# Designing a minibinder for a Sparus aurata V-set protein

The target is an immunoglobulin V-set domain-containing protein from Sparus aurata.

Target sequence: LTALIHELFLPLGVGCEELSPDKNEESSLEDSTVTLSYTYSKQADSNDHFFWYQQYPGKPPEFLLYISGLNVTRPAESLKSDTKFSTKLSEEKRGVILQISSAAVTDSVVYYCAVSDFNSHDTENQIR

Starting binder: QPLSPKGMLEMLRRMKKFLQYMKDNLSIEEMEEALKEVKEEAEKAEMILFFEIFEDMVNEAIKEMEQ

Here is the predicted structure of the unmutated complex.
């Protein structure tokens, strides 16, 4: 058992298989609060996990927020006391929402949602 | 990088596989004890976010098993 737990956290470059991250993003603008949404193909459940990312041009994507199909959220460590970003499931759990409070010009970058479930091998979709 | 989109999804895949092993081979009490070891290993690897996600997954699985 202990050896299996240790293997869980081994560096990802070793033994990694080919991956296809799932991403979809839609956006809308409001005065000081911007709401972005991702429409999920089904009603989210306990097997669904969603990860919001922010990406500035020429830089790698940066993790912002996690949310589960049970509406449990976990922020990136650097954002634990930050209220700028929040996430929630839409009504009936058919979508995932990212809210950006006090939006500024510097927030006009790419945001996307990586999606995983146990039974999906969805092709990655990127929308700006 | 474990926090990249690819890394995050691979970590989730590993956690789901290990959760299935736990459900198939451990009692609920043993699963709760294993979480303590997972937390320690996650702290050593500086991957606490993944422990938090995994703990949520295990607790939900235990809840379903008790029903």
């Amino acid at each position: 058992l202990t050896a299996l737990i240790h293997e869980l956290f081994l560096p990802l470059g070793v033994g990694c298989e080919e991956l296809s991250p799932d991403k979809n993003e839609e956006s809308s603008l409001e005065d000081s609060t911007v709401t972005l949404s991702y429409t999920y193909s089904k009603q989210a459940d306990s097997n669904d996990h969603f990860f919001w990312y922010q990406q500035y041009p020429g830089k790698p994507p940066e993790f912002l927020l996690y949310i589960s199909g049970l509406n449990v959220t976990r922020p990136a460590e650097s954002l634990k006391s930050d209220t700028k970003f929040s996430t929630k499931l839409s009504e009936e759990k058919r979508g995932v929402i990212l809210q950006i409070s006090s939006a500024a010009v510097t927030d006009s970058v790419v945001y996307y949602c990586a999606v995983s479930d146990f039974n999906s091998h969805d092709t990655e979709n990127q929308i700006r | 990088q474990p926090l990249s989109p690819k890394g995050m999804l691979e970590m989730l895949r590993r956690m789901k596989k290990f959760l299935q092993y736990m459900k198939d081979n451990l009692s609920i009490e043993e699963m709760e004890e294993a979480l303590k070891e997972v937390k320690e290993e996650a702290e050593k690897a500086e991957m606490i976010l993944f422990f938090e996600i995994f703990e949520d997954m295990v607790n939900e699985a235990i809840k379903e098993m008790e029903q």

All structures and mutation effects here are inferred from computer predictions, not measured.

## Helix 1 and the target's strands

The first trial changes the binder's L to K at position 9 (helix 1), E to D at 37 and V to E at 38 (helix 2), and E to K at 64 (helix 3). L9 touches target S116, E37 hydrogen-bonds to target T2, V38 covers target I5 and F9, and E64 grazes target S46. Is the set harmful or helpful? Very harmful, the prediction says. No reliable binding pose emerges, perhaps because two greasy contact residues become charged. The starting design remains the baseline.

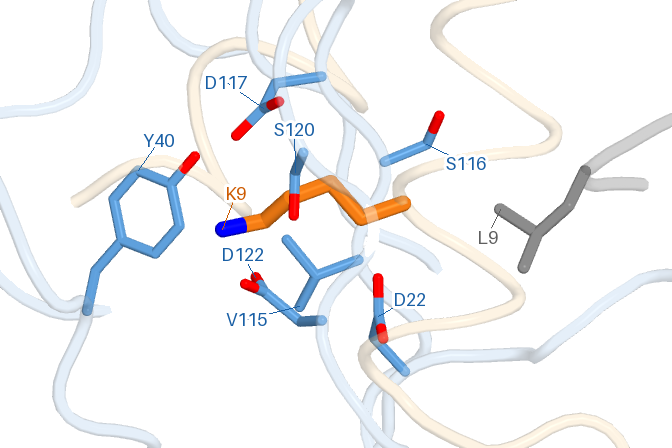
L to K at position 9, overlaid on the earlier pose near target V115, S116 and D117, with the old side chain gray, the new one orange and target residues blue. These views use one predicted model apiece and draw its polar contacts as dashes; the text follows the consensus of the predictions, so the two can differ.

Next come R to K at position 13 and F to M at 50. R13 has no lasting target contact, and F50, in helix 3, skims target F9. Is affinity likely to rise or fall? It is predicted to rise, and both mutations enter the baseline. K13 rests on target F118, M50 still skims F9, and binder E52 gains a salt bridge to target R74. Either mutation could be responsible.

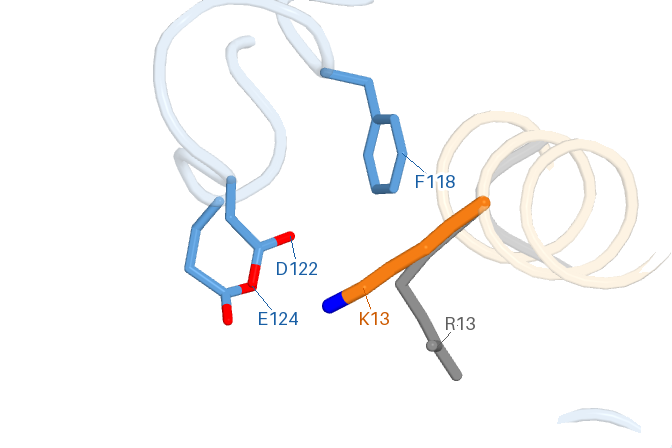
R to K at position 13, with target F118, D122 and E124.

Now L to K at position 9 is tried alone. The leucine sits against target F51, A114 and S116. Does the variant bind worse than the baseline? Yes, far worse in the model. The lysine only brushes target V115 and S116. This largely nonpolar strand surface probably cannot repay the cost of burying a charge.

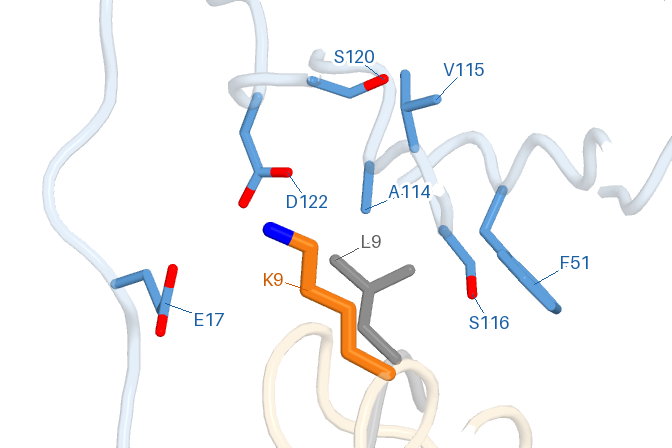
L to K at position 9, beside target F51, A114, V115 and S116.

## The target's N-terminal helix and the margins

Binder F18, in helix 1, lies against target L1, L4 and I5, while V38 meets target I5 and F9. Should F to M at position 18 with V to M at 38 count as a downgrade? Yes, a predicted downgrade. M18 keeps only L4, and M38 only I5. Flexible methionines may cover this greasy helix less well than a ring and a branched side chain.

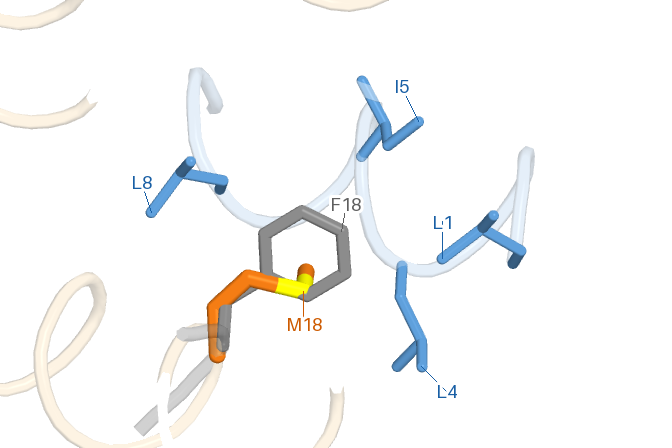
F to M at position 18, with target L1, L4, I5 and L8.

In helix 1, binder K6 touches target L19 and K13 touches target F118. Does K to R at both positions, 6 and 13, harm or help? Neither, apparently, in the model, so the lysines stay. R6 hydrogen-bonds to the backbone of target G15, while R13 loosens from F118. Either positive side chain seems acceptable.

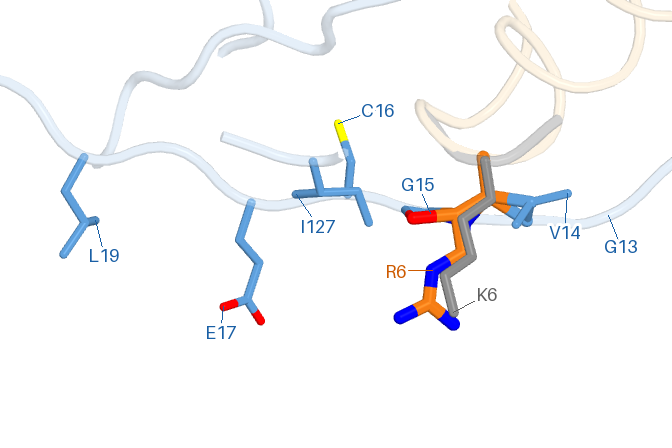
K to R at position 6, near target G15, E17 and L19.

The next trial combines S to N at position 4, Y to F at 21, E to A at 41 and E to D at 52. Binder S4 makes a backbone hydrogen bond to target Y53, Y21 touches target L4, E41 contacts target I5, H6 and F9, and E52 pairs with target R74. Would affinity be gained or lost? It is expected to hold, and the baseline stands. N4 and F21 keep their contacts, A41 retains only F9, and D52 touches R74 without the salt bridge. The lost polar bonds appear dispensable here.

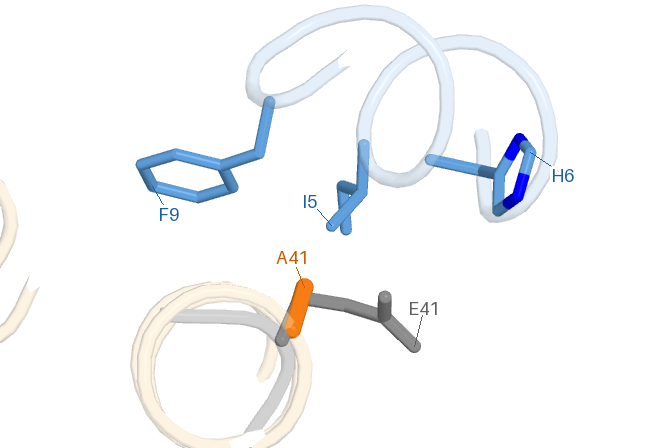
E to A at position 41, facing target I5, H6 and F9.

Another set is L to S at position 3, F to K at 18, E to L at 37 and A to G at 42. Binder L3, in the opening loop, touches target L12 and Y53; the other three line the target's helix, from L1 to F9. Is this a weaker binder than the baseline? Yes, much weaker by prediction. K18 gains a salt bridge to target E7 but leaves L1 and I5, S3 releases L12, L37 leaves I5, and G42 loses F9. Reduced hydrophobic packing is a plausible cause, and glycine may also loosen helix 2.

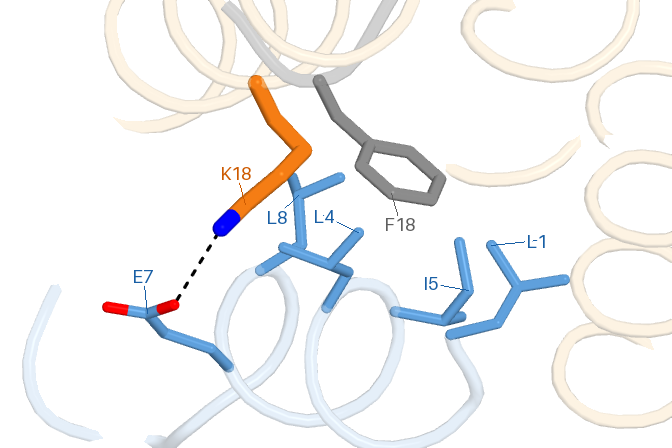
F to K at position 18, among target L1, L4, I5, E7 and L8.

## The binder's N-terminal end and the strand face

At the start of helix 1, binder P5 nestles against target L19, Y53 and P61, and K6 also touches L19. Is P to M at position 5 with K to Y at 6 a step down? Yes, according to the model. M5 keeps those contacts and adds target Y112, while Y6 merely grazes target G13. Losing proline's rigidity or lysine's charge could outweigh the added packing.

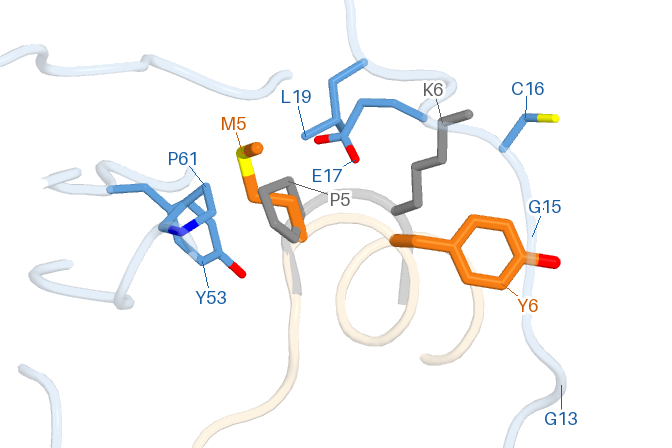
P to M at position 5 and K to Y at 6, near target G13, L19, Y53 and P61.

Next are L to A at position 3, E to Q at 10, D to E at 56 and E to L at 60. Binder L3 and E10 touch target L12; in helix 3, D56 forms a salt bridge with target R74 and E60 touches target L70. Are they harmful or helpful? Harmful, the calculation suggests. Q10 and L60 keep their partners, but A3 loses L12 and the backbone bond to target Y53, and E56 misses R74. The bridge may depend on side-chain length as well as charge.

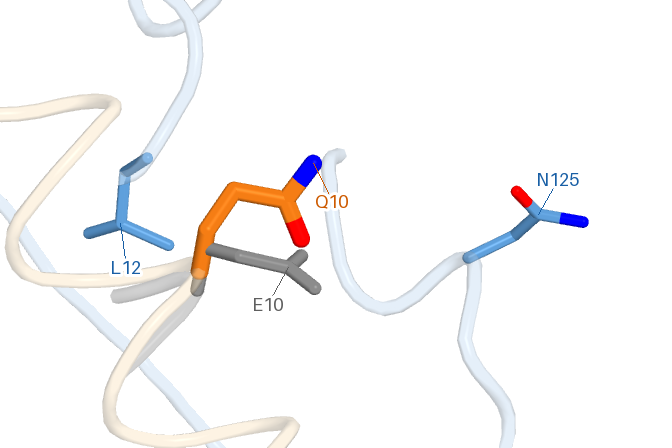
E to Q at position 10, with target L12 and N125.

Binder L9 sits on target F51, A114 and S116, and A42 on target F9. Which way should affinity move with L to M at position 9 and A to M at 42? Down, by prediction. Both methionines keep those contacts, and M9 adds target V115, but binder V38 loses target F9 and E41 loses its bond to target H6. The bulkier M42 may crowd its neighbors, though M9 could also contribute.

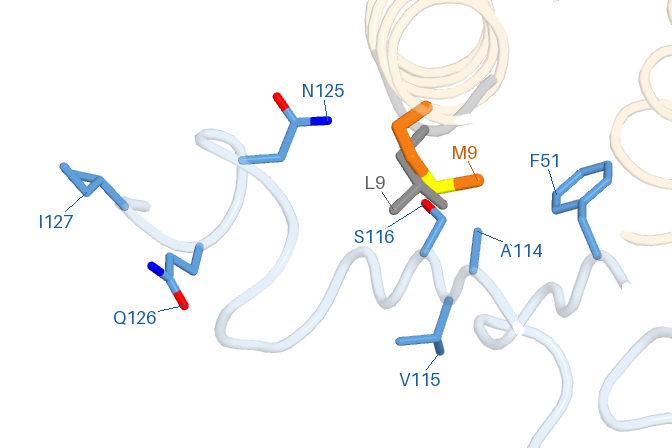
L to M at position 9, near target F51, A114, V115 and S116.

Binder L12, in helix 1, contacts target H49, F51 and S116. Is L to M at position 12 worse for binding than the baseline? No, it is predicted to be better, and becomes the baseline. The contacts are unchanged and don't explain the gain; an unbranched chain may simply fit better between the rings.

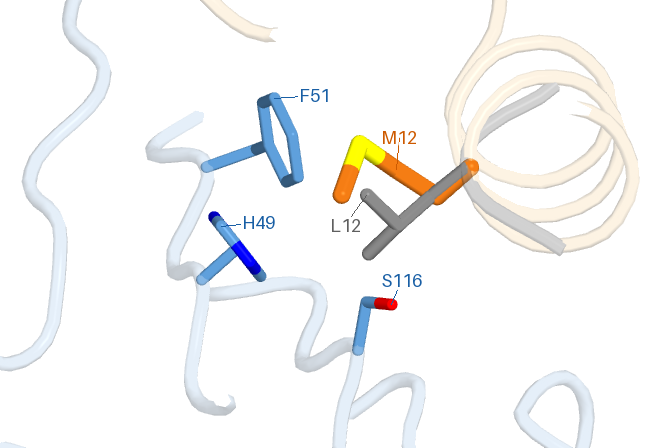
L to M at position 12, beside target H49, F51 and S116.

In this baseline, binder K6 forms a salt bridge with target E17. Would K to R at position 6 be a downgrade? No, the model sees a sideways move, and K6 stays. Arginine keeps the bridge and adds a backbone hydrogen bond to E17, again suggesting the two residues are interchangeable here.

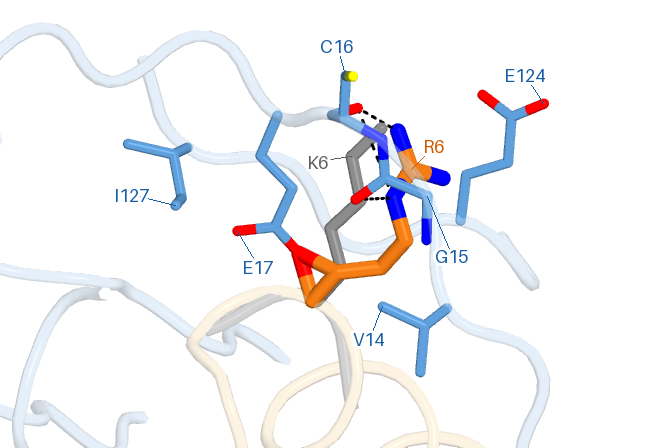
K to R at position 6, near target G15, C16 and E17.

Now come L to F at position 3, G to N at 7, E to A at 10 and E to Y at 60. Binder L3 and E10 touch target L12, G7 skims it, and E60 meets target S46 and L70. Do these hurt or help? They are predicted to help, and all four are carried forward. F3 keeps the backbone bond to target Y53, positions 3 and 10 ease off L12, N7 still skims it, and Y60 retains both partners. Binder Q1 now reaches target P60. Tyrosine may suit L70 better than a charge does, but no mutation can be credited individually.

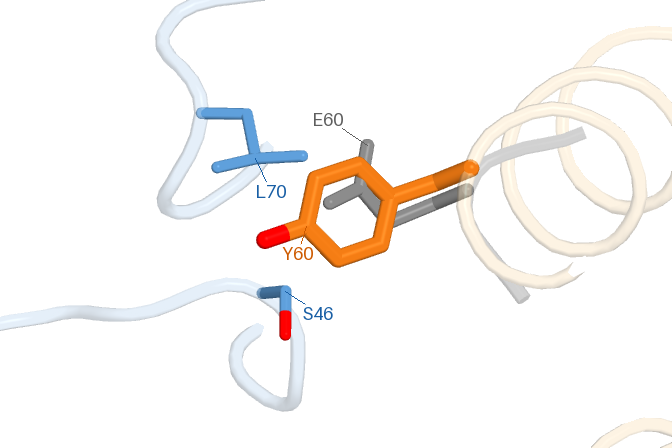
E to Y at position 60, with target S46 and L70.

## Helix 2 and the neighboring contacts

Binder E41 lies along target I5, H6 and F9, hydrogen-bonding to H6, while A42 touches F9. Is affinity likely to grow or shrink with E to R at position 41 and A to R at 42? It is expected to shrink sharply. R41 bonds to target T2 and H6 but abandons I5 and F9, and R42 makes no lasting contact. The new hydrogen bonding probably cannot replace the packing on F9.

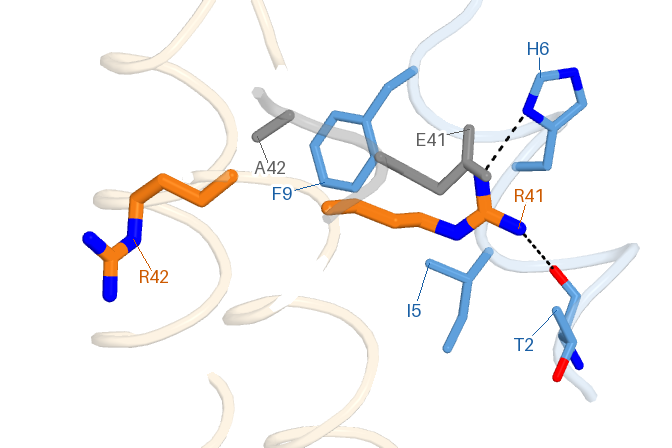
E to R at position 41 and A to R at 42, by target T2, I5, H6 and F9.

Next are Q to E at position 20, E to A at 41, E to D at 52 and I to A at 53. Binder Q20 hydrogen-bonds to target S120, E41 lines the target's helix, E52 pairs with target R74, and I53, in helix 3, touches target F51 and Y66. Does this variant fall below the baseline? Yes, far below in predicted binding. E20 loses S120, A53 loses F51, A41 keeps only target F9, and D52 holds the salt bridge. The mutations at 41 and 52 were tolerated in an earlier combination, so suspicion falls on 20 and 53.

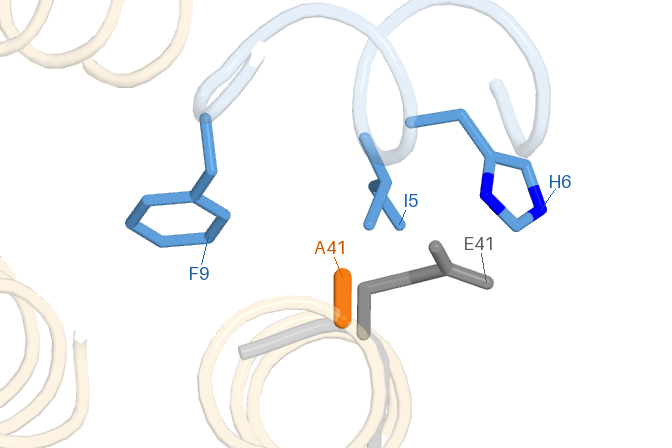
E to A at position 41, near target I5, H6 and F9.

Binder P5 rests on target Y53, P61 and Y112, and M12 on target H49, F51 and S116. Is P to V at position 5 with M to S at 12 a downgrade? Yes, a large predicted one. The model finds no dependable pose. Small, polar serine probably leaves the target's rings uncovered, and valine may disturb the start of helix 1.

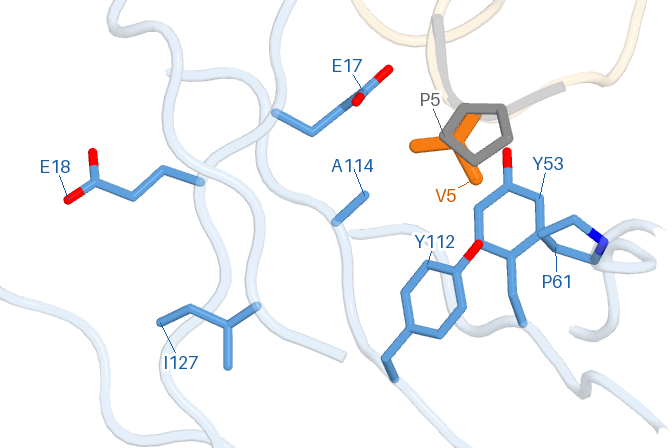
P to V at position 5, with target Y53, P61 and Y112.

Binder E37 now touches only target I5. Is E to Q at position 37 harmful or helpful? Neither, by prediction, so E37 stays. Glutamine keeps the same contact, suggesting that the charge matters little.

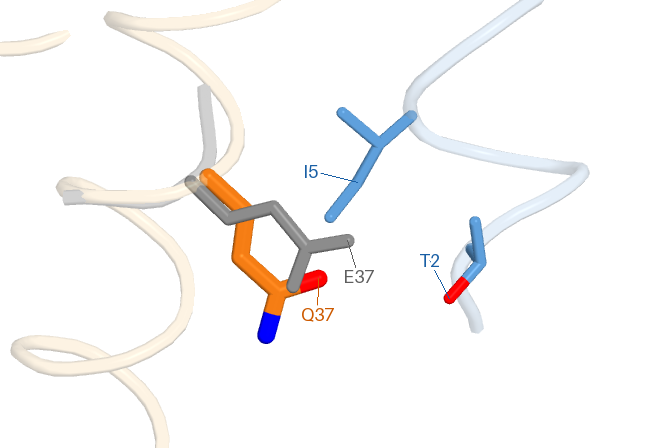
E to Q at position 37, beside target T2 and I5.

## What this target wants

The best design is predicted to bind far better than the start, with a confidently modelled interface. It carries F3, N7, A10, M12, K13, M50 and Y60.

Final binder: QPFSPKNMLAMMKRMKKFLQYMKDNLSIEEMEEALKEVKEEAEKAEMILMFEIFEDMVNYAIKEMEQ

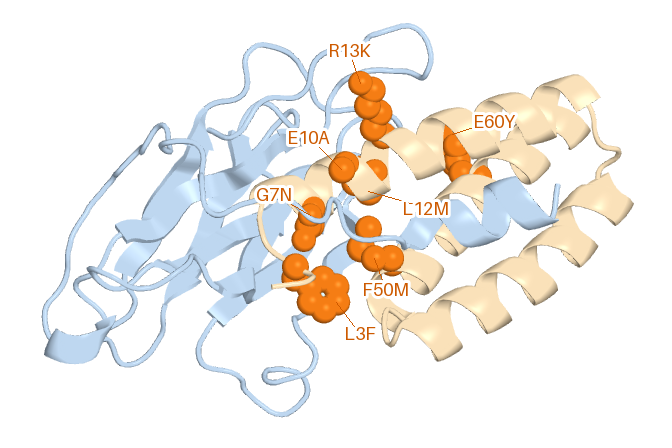
The final complex, with the target pale blue, the binder pale orange and side chains that differ from the start as orange spheres.

The predictions favor hydrophobic coverage of two target surfaces. On the strands around target H49, F51 and A114, the clearest preferences are binder M12 over leucine and L9 over lysine, each tested alone. Binder M8 and I53 also cover target F51, and P5 sits against target Y53. On the target's helix, from L1 to F9, the predictions favor aromatic F18, branched V38 and small A42, though that evidence comes from combined mutations.

Around these patches, the favored design pairs binder E52 and D56 with target R74, and binder K16 and Q20 with the target's S116 to S120 stretch. Position 6 accepts K or R, and 37 accepts E or Q. The predictions argue against charges at 9, 18, 38 or 42, shrinking 12 or 53, replacing P5, and trading hydrophobic packing for extra polar bonds.